# A helical minibinder against a PadR-family regulator

We start with a 78-residue minibinder that lays its third helix across the target, with its first helix alongside and its second reaching toward a loop. The target is a transcription regulator PadR N-terminal domain-containing protein from the Bacteroidota/Chlorobiota group.

Here is the target: MRTLTKLEEYVLLAILNLKENAYLVTIQEFLDKQAYNPLSFGTLHVLLRRLEHAELIKHYVGEATSKRGGKAIKYYELTKLGIEALKEIEKVNSAMWINFSELV

And here is our starting design: SFMSLRLKYIYEAEKIFLEKIKNGLFDSNEEIIREVRRGEKYFLERAQSEEEKDFARDLFEDFINYHLEKYRQKKEAQ

Computed backbone of the complex, before any changes:
Amino acid sequence: MRTLTKLEEYVLLAILNLKENAYLVTIQEFLDKQAYNPLSFGTLHVLLRRLEHAELIKHYVGEATSKRGGKAIKYYELTKLGIEALKEIEKVNSAMWINFSELV
Amino acid sequence: SFMSLRLKYIYEAEKIFLEKIKNGLFDSNEEIIREVRRGEKYFLERAQSEEEKDFARDLFEDFINYHLEKYRQKKEAQ
Repeated sequence: MRTLTKLEEYVLLAILNLKENAYLVTIQEFLDKQAYNPLSFGTLHVLLRRLEHAELIKHYVGEATSKRGGKAIKYYELTKLGIEALKEIEKVNSAMWINFSELV
Repeated sequence: SFMSLRLKYIYEAEKIFLEKIKNGLFDSNEEIIREVRRGEKYFLERAQSEEEKDFARDLFEDFINYHLEKYRQKKEAQ
């Protein structure tokens, strides 16, 4: 598995934190709230497609509603591989930041 | 590549759609869907493989859902 970009990591973390409410707009809004640079639709679409192709996330289609013109929402969740990727990233980050808390 | 050029187009289209939503220039969900389907048709006519068509259909379905949600949020904020 190739190394994830920081942005890919943050998308996975957004999905983790949004739980059963992770879809393109809520992922975008979550990242914006964390003061990360706002992501365009196109950027986020490509990231989600890439992460799903890598089998780090999967989607399920929610119920279509008349309020949305009969279009169903594509919800995302982490796969086992997605969770393991985040655990590995956290492990490496902890090792690289080992003395930071002593500074502050 | 073909994917890179198509993403540049969708980025500019997103700016146009968000501006129209902000300014109240769409009358309905159906108008948004109709406008997006015209863009989708343009890409499908120019796609050179089933992979490119698949990408376009997936992209424009997400584009619809994204802008319908932004439109809903705008209406609810009024």

Every structure here is modelled, and every effect on binding is computed from those models rather than measured.

At the centre is the target's Phe41, surrounded by binder Ile10, Glu14, Leu59, Asp62, Phe63 and Tyr66. Nearby, binder Asp58, Glu61 and Asp62 meet the positive charges of target Arg49, Lys71 and Lys74. Farther along, the third helix covers target Tyr23 and Val25 and passes the loop carrying target Arg68. We compare each mutant with the parent sequence, meaning the best design so far.

## Around the target's Phe41

We begin with serine in place of the binder's Phe63, and the predicted binding call is essentially no change. Serine still touches target Phe41, and binder Phe55 picks up target Val46. The ring appears dispensable in this setting, but we keep the parent sequence.

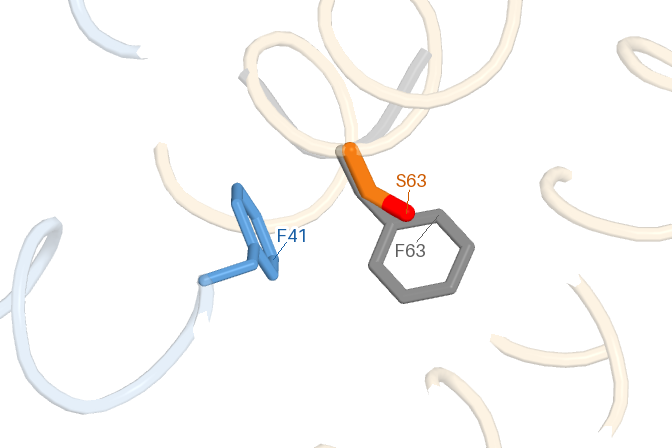
Serine in place of Phe63 beside target Phe41, with the old side chain gray, the new one orange and the target blue. These views use one predicted model apiece and draw its polar contacts as dashes; the text follows the consensus of the predictions, so the two can differ.

For serine in place of the binder's Leu59, the model predicts greatly impaired binding. Leucine rests against target Phe41 and His45, whereas the mutant cannot be placed reliably on the target at all. A small polar side chain is probably a poor substitute for hydrocarbon against those two rings, so leucine stays.

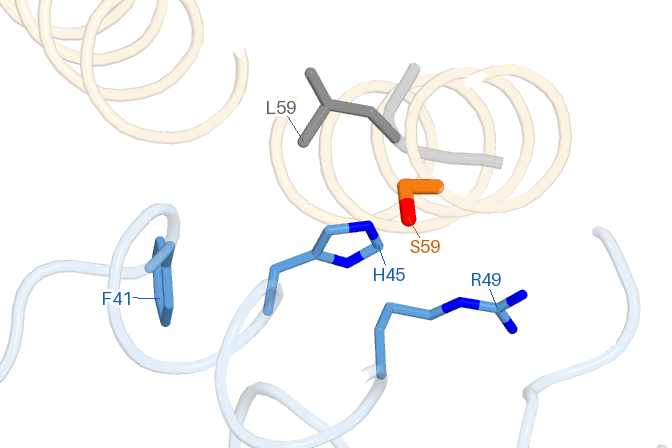
Serine in place of Leu59, with target Phe41, His45 and Arg49.

With leucine in place of the binder's Glu14, computed binding is far worse than that of the parent sequence. Glutamate lies against target Ser40 and Phe41 and hydrogen-bonds to the Phe41 backbone. Leucine cannot form that bond and holds no consistent contact, and the binder sits differently. We keep the glutamate, which may help fix the binder's orientation.

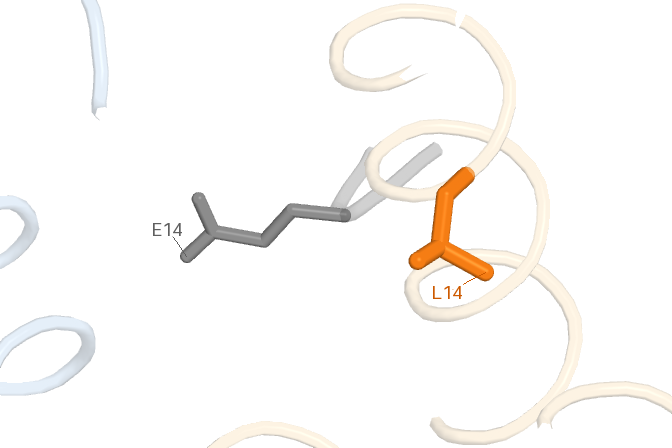
Leucine in place of Glu14, with the old binder laid onto the new pose.

## Along the third helix

Introduced into the parent sequence, aspartate in place of Glu69 produces a predicted loss in binding. Both acids hydrogen-bond to target Tyr23, touch Tyr23 and Val25, and form a salt bridge with target Arg68. Binder Asn65 even adds a hydrogen bond to that arginine. The contacts do not explain the loss, and we set this mutant aside.

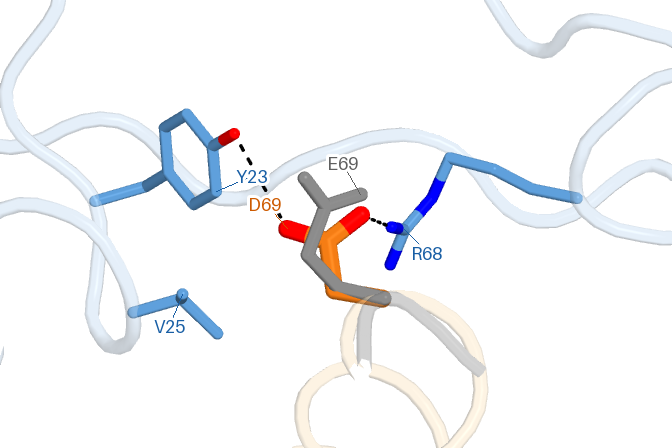
Aspartate in place of Glu69, with target Tyr23, Val25 and Arg68.

For valine in place of the binder's Asn65, the modelled binding outlook is positive. Asparagine hydrogen-bonds to the backbone of target Ala72, while valine only grazes target Lys71, Ala72 and Ile73. Why might giving up a hydrogen bond help? Perhaps a compact nonpolar group sheds water more easily than an amide beside this loop. Val65 joins the parent sequence.

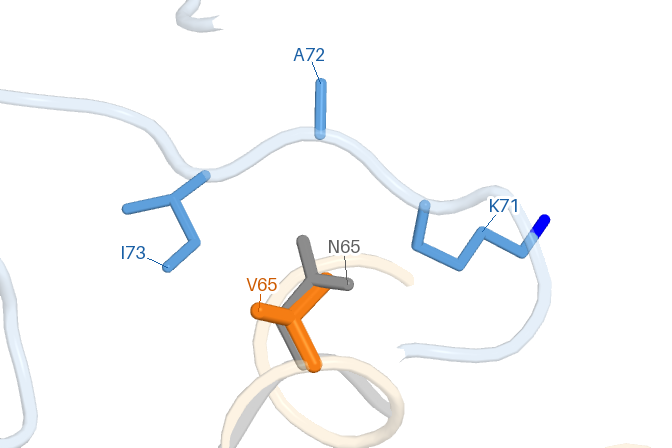
Valine in place of Asn65, with target Lys71, Ala72 and Ile73.

The computed binding call for serine in place of the binder's Asp58 is a large loss. Aspartate forms salt bridges with target Arg49 and Lys74; serine only brushes them and target His45. Binder Asp54 takes up a bridge to Arg49, and some packing appears elsewhere, but neither compensates. The negative charge seems to matter at this particular spot, and we retain it.

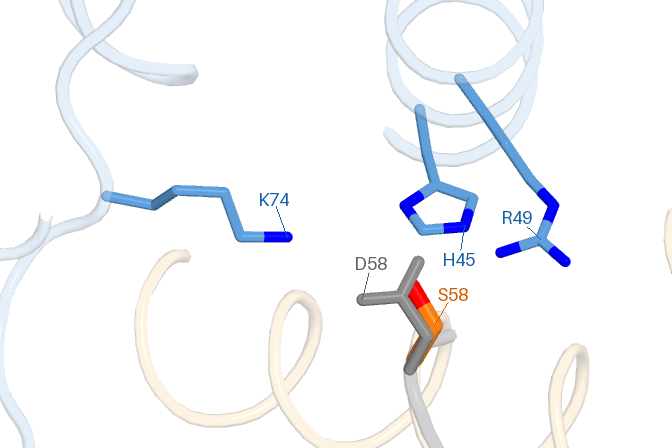
Serine in place of Asp58, with target His45, Arg49 and Lys74.

Given glutamine in place of the binder's Glu69, the model predicts severely impaired binding. Glutamine keeps contact with target Val25 but loses target Tyr23 and Arg68, salt bridge included. The likely trouble is that the neutral amide gives up both charge pairing and packing with little in return. The parent sequence stands.

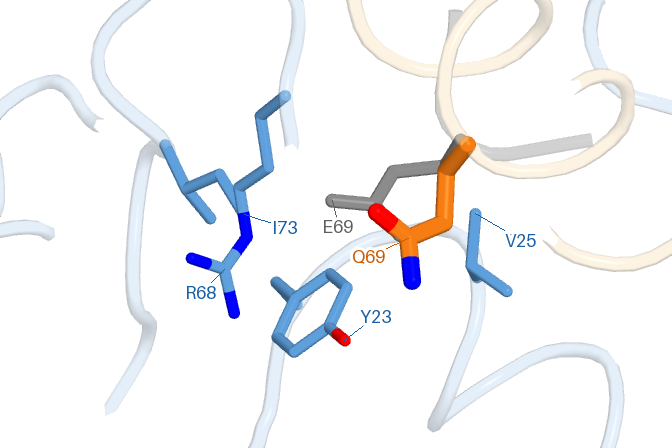
Glutamine in place of Glu69, with target Tyr23, Val25, Arg68 and Ile73.

Now take three binder mutations together: glycine in place of Ser4, valine in place of Glu69 and glutamine in place of Arg72. Predicted binding is better than that of the parent sequence. Position 4 has no lasting target contact before or after. Val69 gives up the salt bridge but sits against target Tyr23, Val25 and Ile73, a largely nonpolar surface.

Gln72 still touches target Lys67, and it hydrogen-bonds to target Arg68 where arginine brings a like charge close. Nonpolar packing and relief of repulsion could both contribute, though we cannot credit any one mutation. All three go forward.

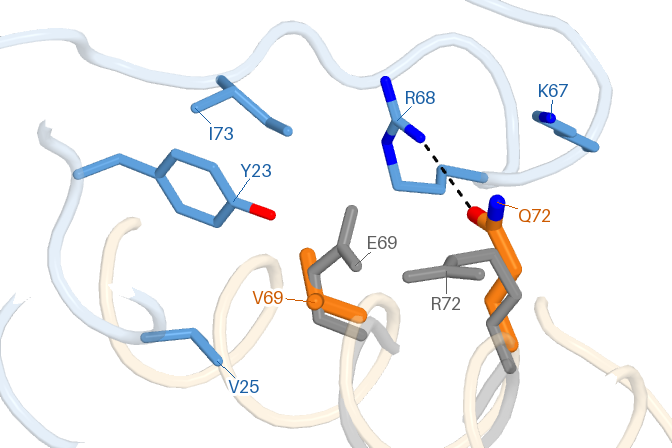
Valine in place of Glu69 and glutamine in place of Arg72, with target Tyr23, Val25, Lys67, Arg68 and Ile73.

## The first helix and its neighbours

Placed in this parent sequence, phenylalanine in place of Glu14 produces a large loss in modelled binding. The hydrogen bond to the backbone of target Phe41 disappears, the new ring finds no stable partner on the target, and the pose changes. As with leucine, hydrophobic bulk seems unable to replace that polar anchor, so glutamate remains.

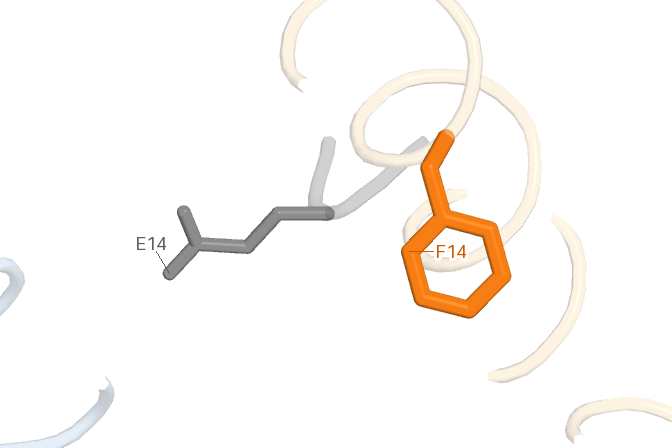
Phenylalanine in place of Glu14, with the old binder laid onto the new pose.

For arginine in place of the binder's Glu30, on the second helix, the predicted binding outlook is neutral. Glutamate only skims target Gly69, and arginine makes no persistent contact. Reversing a charge this peripheral apparently matters little, and we leave the parent sequence alone.

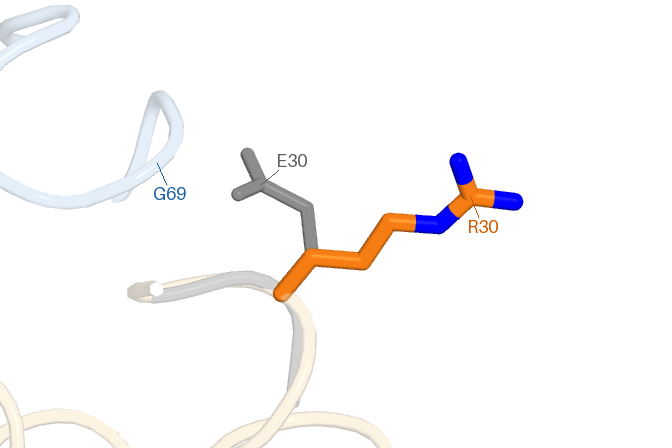
Arginine in place of Glu30, with target Gly69.

The modelled binding call for arginine in place of the binder's Glu14 is a heavy loss. Arginine touches target Phe41 but lacks the backbone hydrogen bond, plausibly because it offers donors where an acceptor is needed. Binder Tyr11 also leaves target Ser40, and binder Lys70 trades its hydrogen bond to target Gln28 for a salt bridge with target Glu29. We keep glutamate.

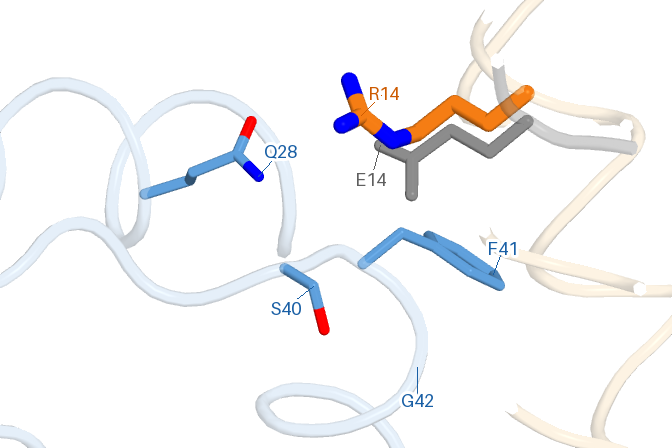
Arginine in place of Glu14, with target Gln28, Ser40, Phe41 and Gly42.

With valine in place of the binder's Phe63, the model returns strongly impaired binding. Valine still meets target Phe41, binder Phe55 gains target Val46, and binder Lys70 again switches from target Gln28 to Glu29. Recall that serine is tolerated here in the starting design, so losing the ring is not a sufficient explanation. Valine's branching may suit this helix poorly, but the contacts leave the question open. Phenylalanine stays.

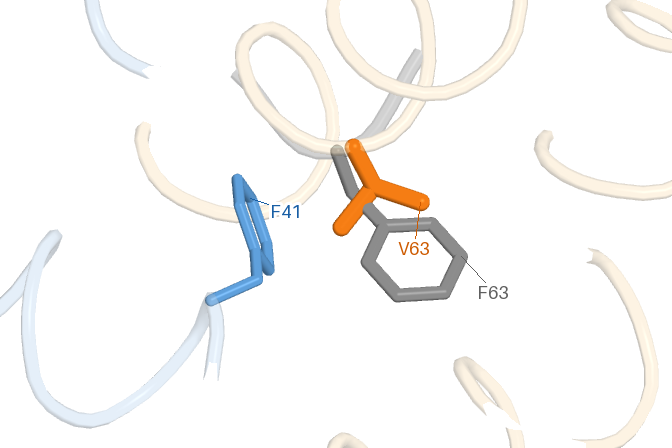
Valine in place of Phe63, with target Phe41.

With leucine in place of the binder's Arg6, binding is expected to be better than that of the parent sequence. Neither side chain holds a contact with the target, and binder Leu7 actually loses its touch on target Gly42. The benefit may be indirect, since the contacts do not account for it. We carry Leu6 forward.

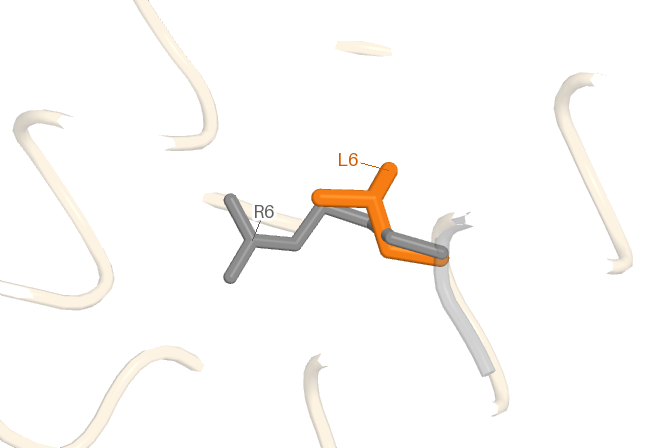
Leucine in place of the binder's Arg6.

## From the target's loops back to the centre

Introduced into the parent sequence, methionine in place of Ile64 produces no net change in predicted binding. Either side chain leans on target Lys71. Binder Asp58 and Asp62 gain packing, while binder Glu61 loses its salt bridge, Tyr66 its contact with target Leu24, and Lys70 its hydrogen bond. These shifts may roughly cancel, and we keep isoleucine.

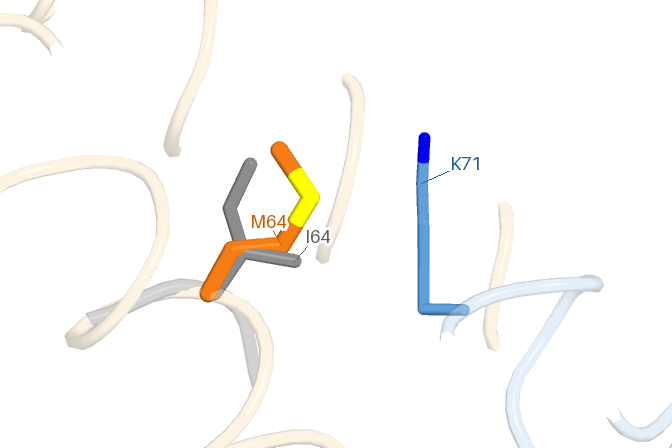
Methionine in place of Ile64, with target Lys71.

For tyrosine in place of the binder's Glu30, the computed binding outlook is neutral. The faint contact with target Gly69 goes, and the ring settles on nothing else in the target. Like the arginine result, this suggests a position that contributes little. The parent sequence is unchanged.

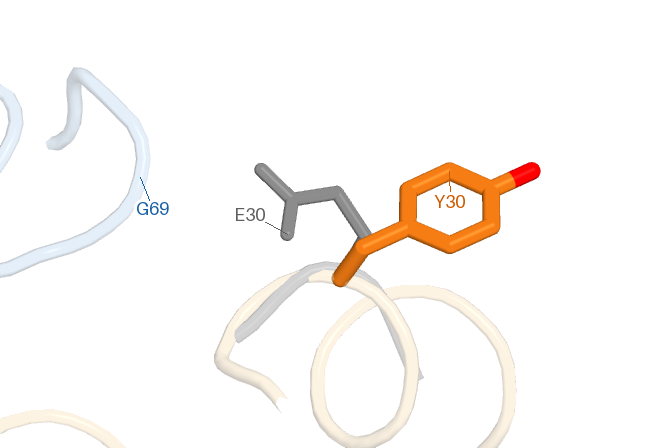
Tyrosine in place of Glu30, with target Gly69.

The predicted binding call for tyrosine in place of the binder's Val69 is a loss. Both residues cover target Tyr23 and Val25, but the neighbours rearrange: binder Asn29 loses target Arg68, binder Leu68 loses target Lys71, and binder Val65 shifts from target Ile73 to Lys71. The larger ring may disturb the fit against this loop, so we retain valine.

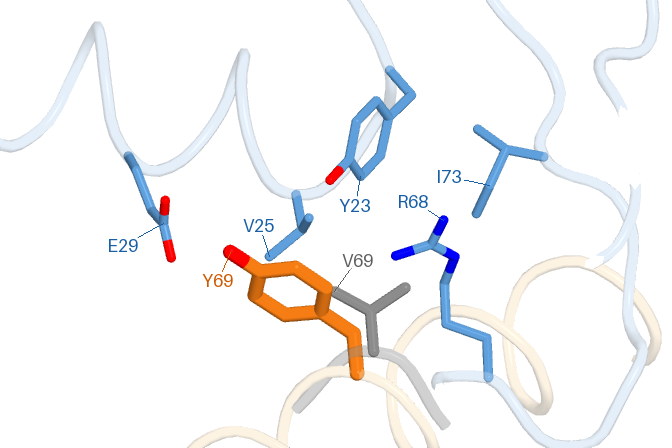
Tyrosine in place of Val69, with target Tyr23, Val25, Glu29, Arg68 and Ile73.

Now we combine isoleucine in place of Glu14, valine in place of Leu59 and leucine in place of Val69 on the binder. The model predicts greatly impaired binding. Ile14 touches target Phe41 without the backbone hydrogen bond, and Val59 keeps target His45 but loses Phe41. Leu69 adds target Arg68 and Ile73 to its contacts, while binder Tyr66 and Lys70 each lose an interaction with target Gln28. Earlier mutants make us suspect positions 14 and 59, but we cannot separate the three mutations, and none is kept.

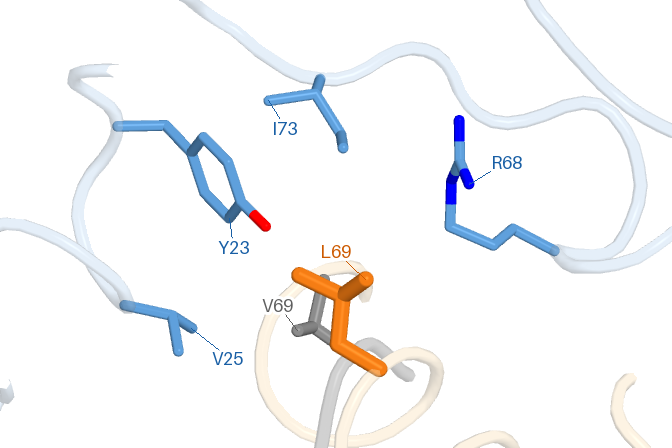
Leucine in place of Val69, with target Tyr23, Val25, Arg68 and Ile73.

## The whole interface

The best design is therefore the parent sequence carrying Gly4, Leu6, Val65, Val69 and Gln72. It is predicted to bind far better than the starting design, and its interface is modelled with confidence.

Here is its sequence: SFMGLLLKYIYEAEKIFLEKIKNGLFDSNEEIIREVRRGEKYFLERAQSEEEKDFARDLFEDFIVYHLVKYQQKKEAQ

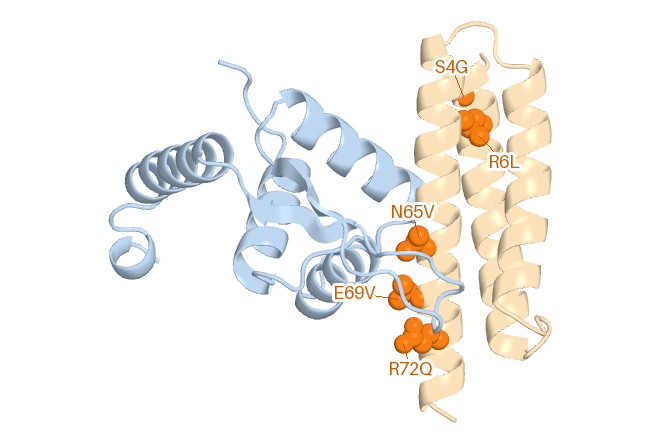
The final complex, with the target pale blue, the binder pale orange and side chains that differ from the start as orange spheres.

So what does this target want? The predictions favor a binder with glutamate at 14 to hydrogen-bond to the backbone of target Phe41, leucine at 59 against target Phe41 and His45, and aspartate at 58 pairing with target Arg49 and Lys74. Toward the loops, they favor compact, nonpolar valine at binder position 65, and valine at 69 with neutral glutamine at 72, a pair tested only together with Gly4. They also favor binder Leu6, for no evident interface reason.

Binder position 30 looks permissive, and 64 accepts either isoleucine or methionine. The predictions argue against hydrophobic or positive residues at 14, serine at 58 or 59, valine at 63, and aspartate, glutamine or tyrosine at 69.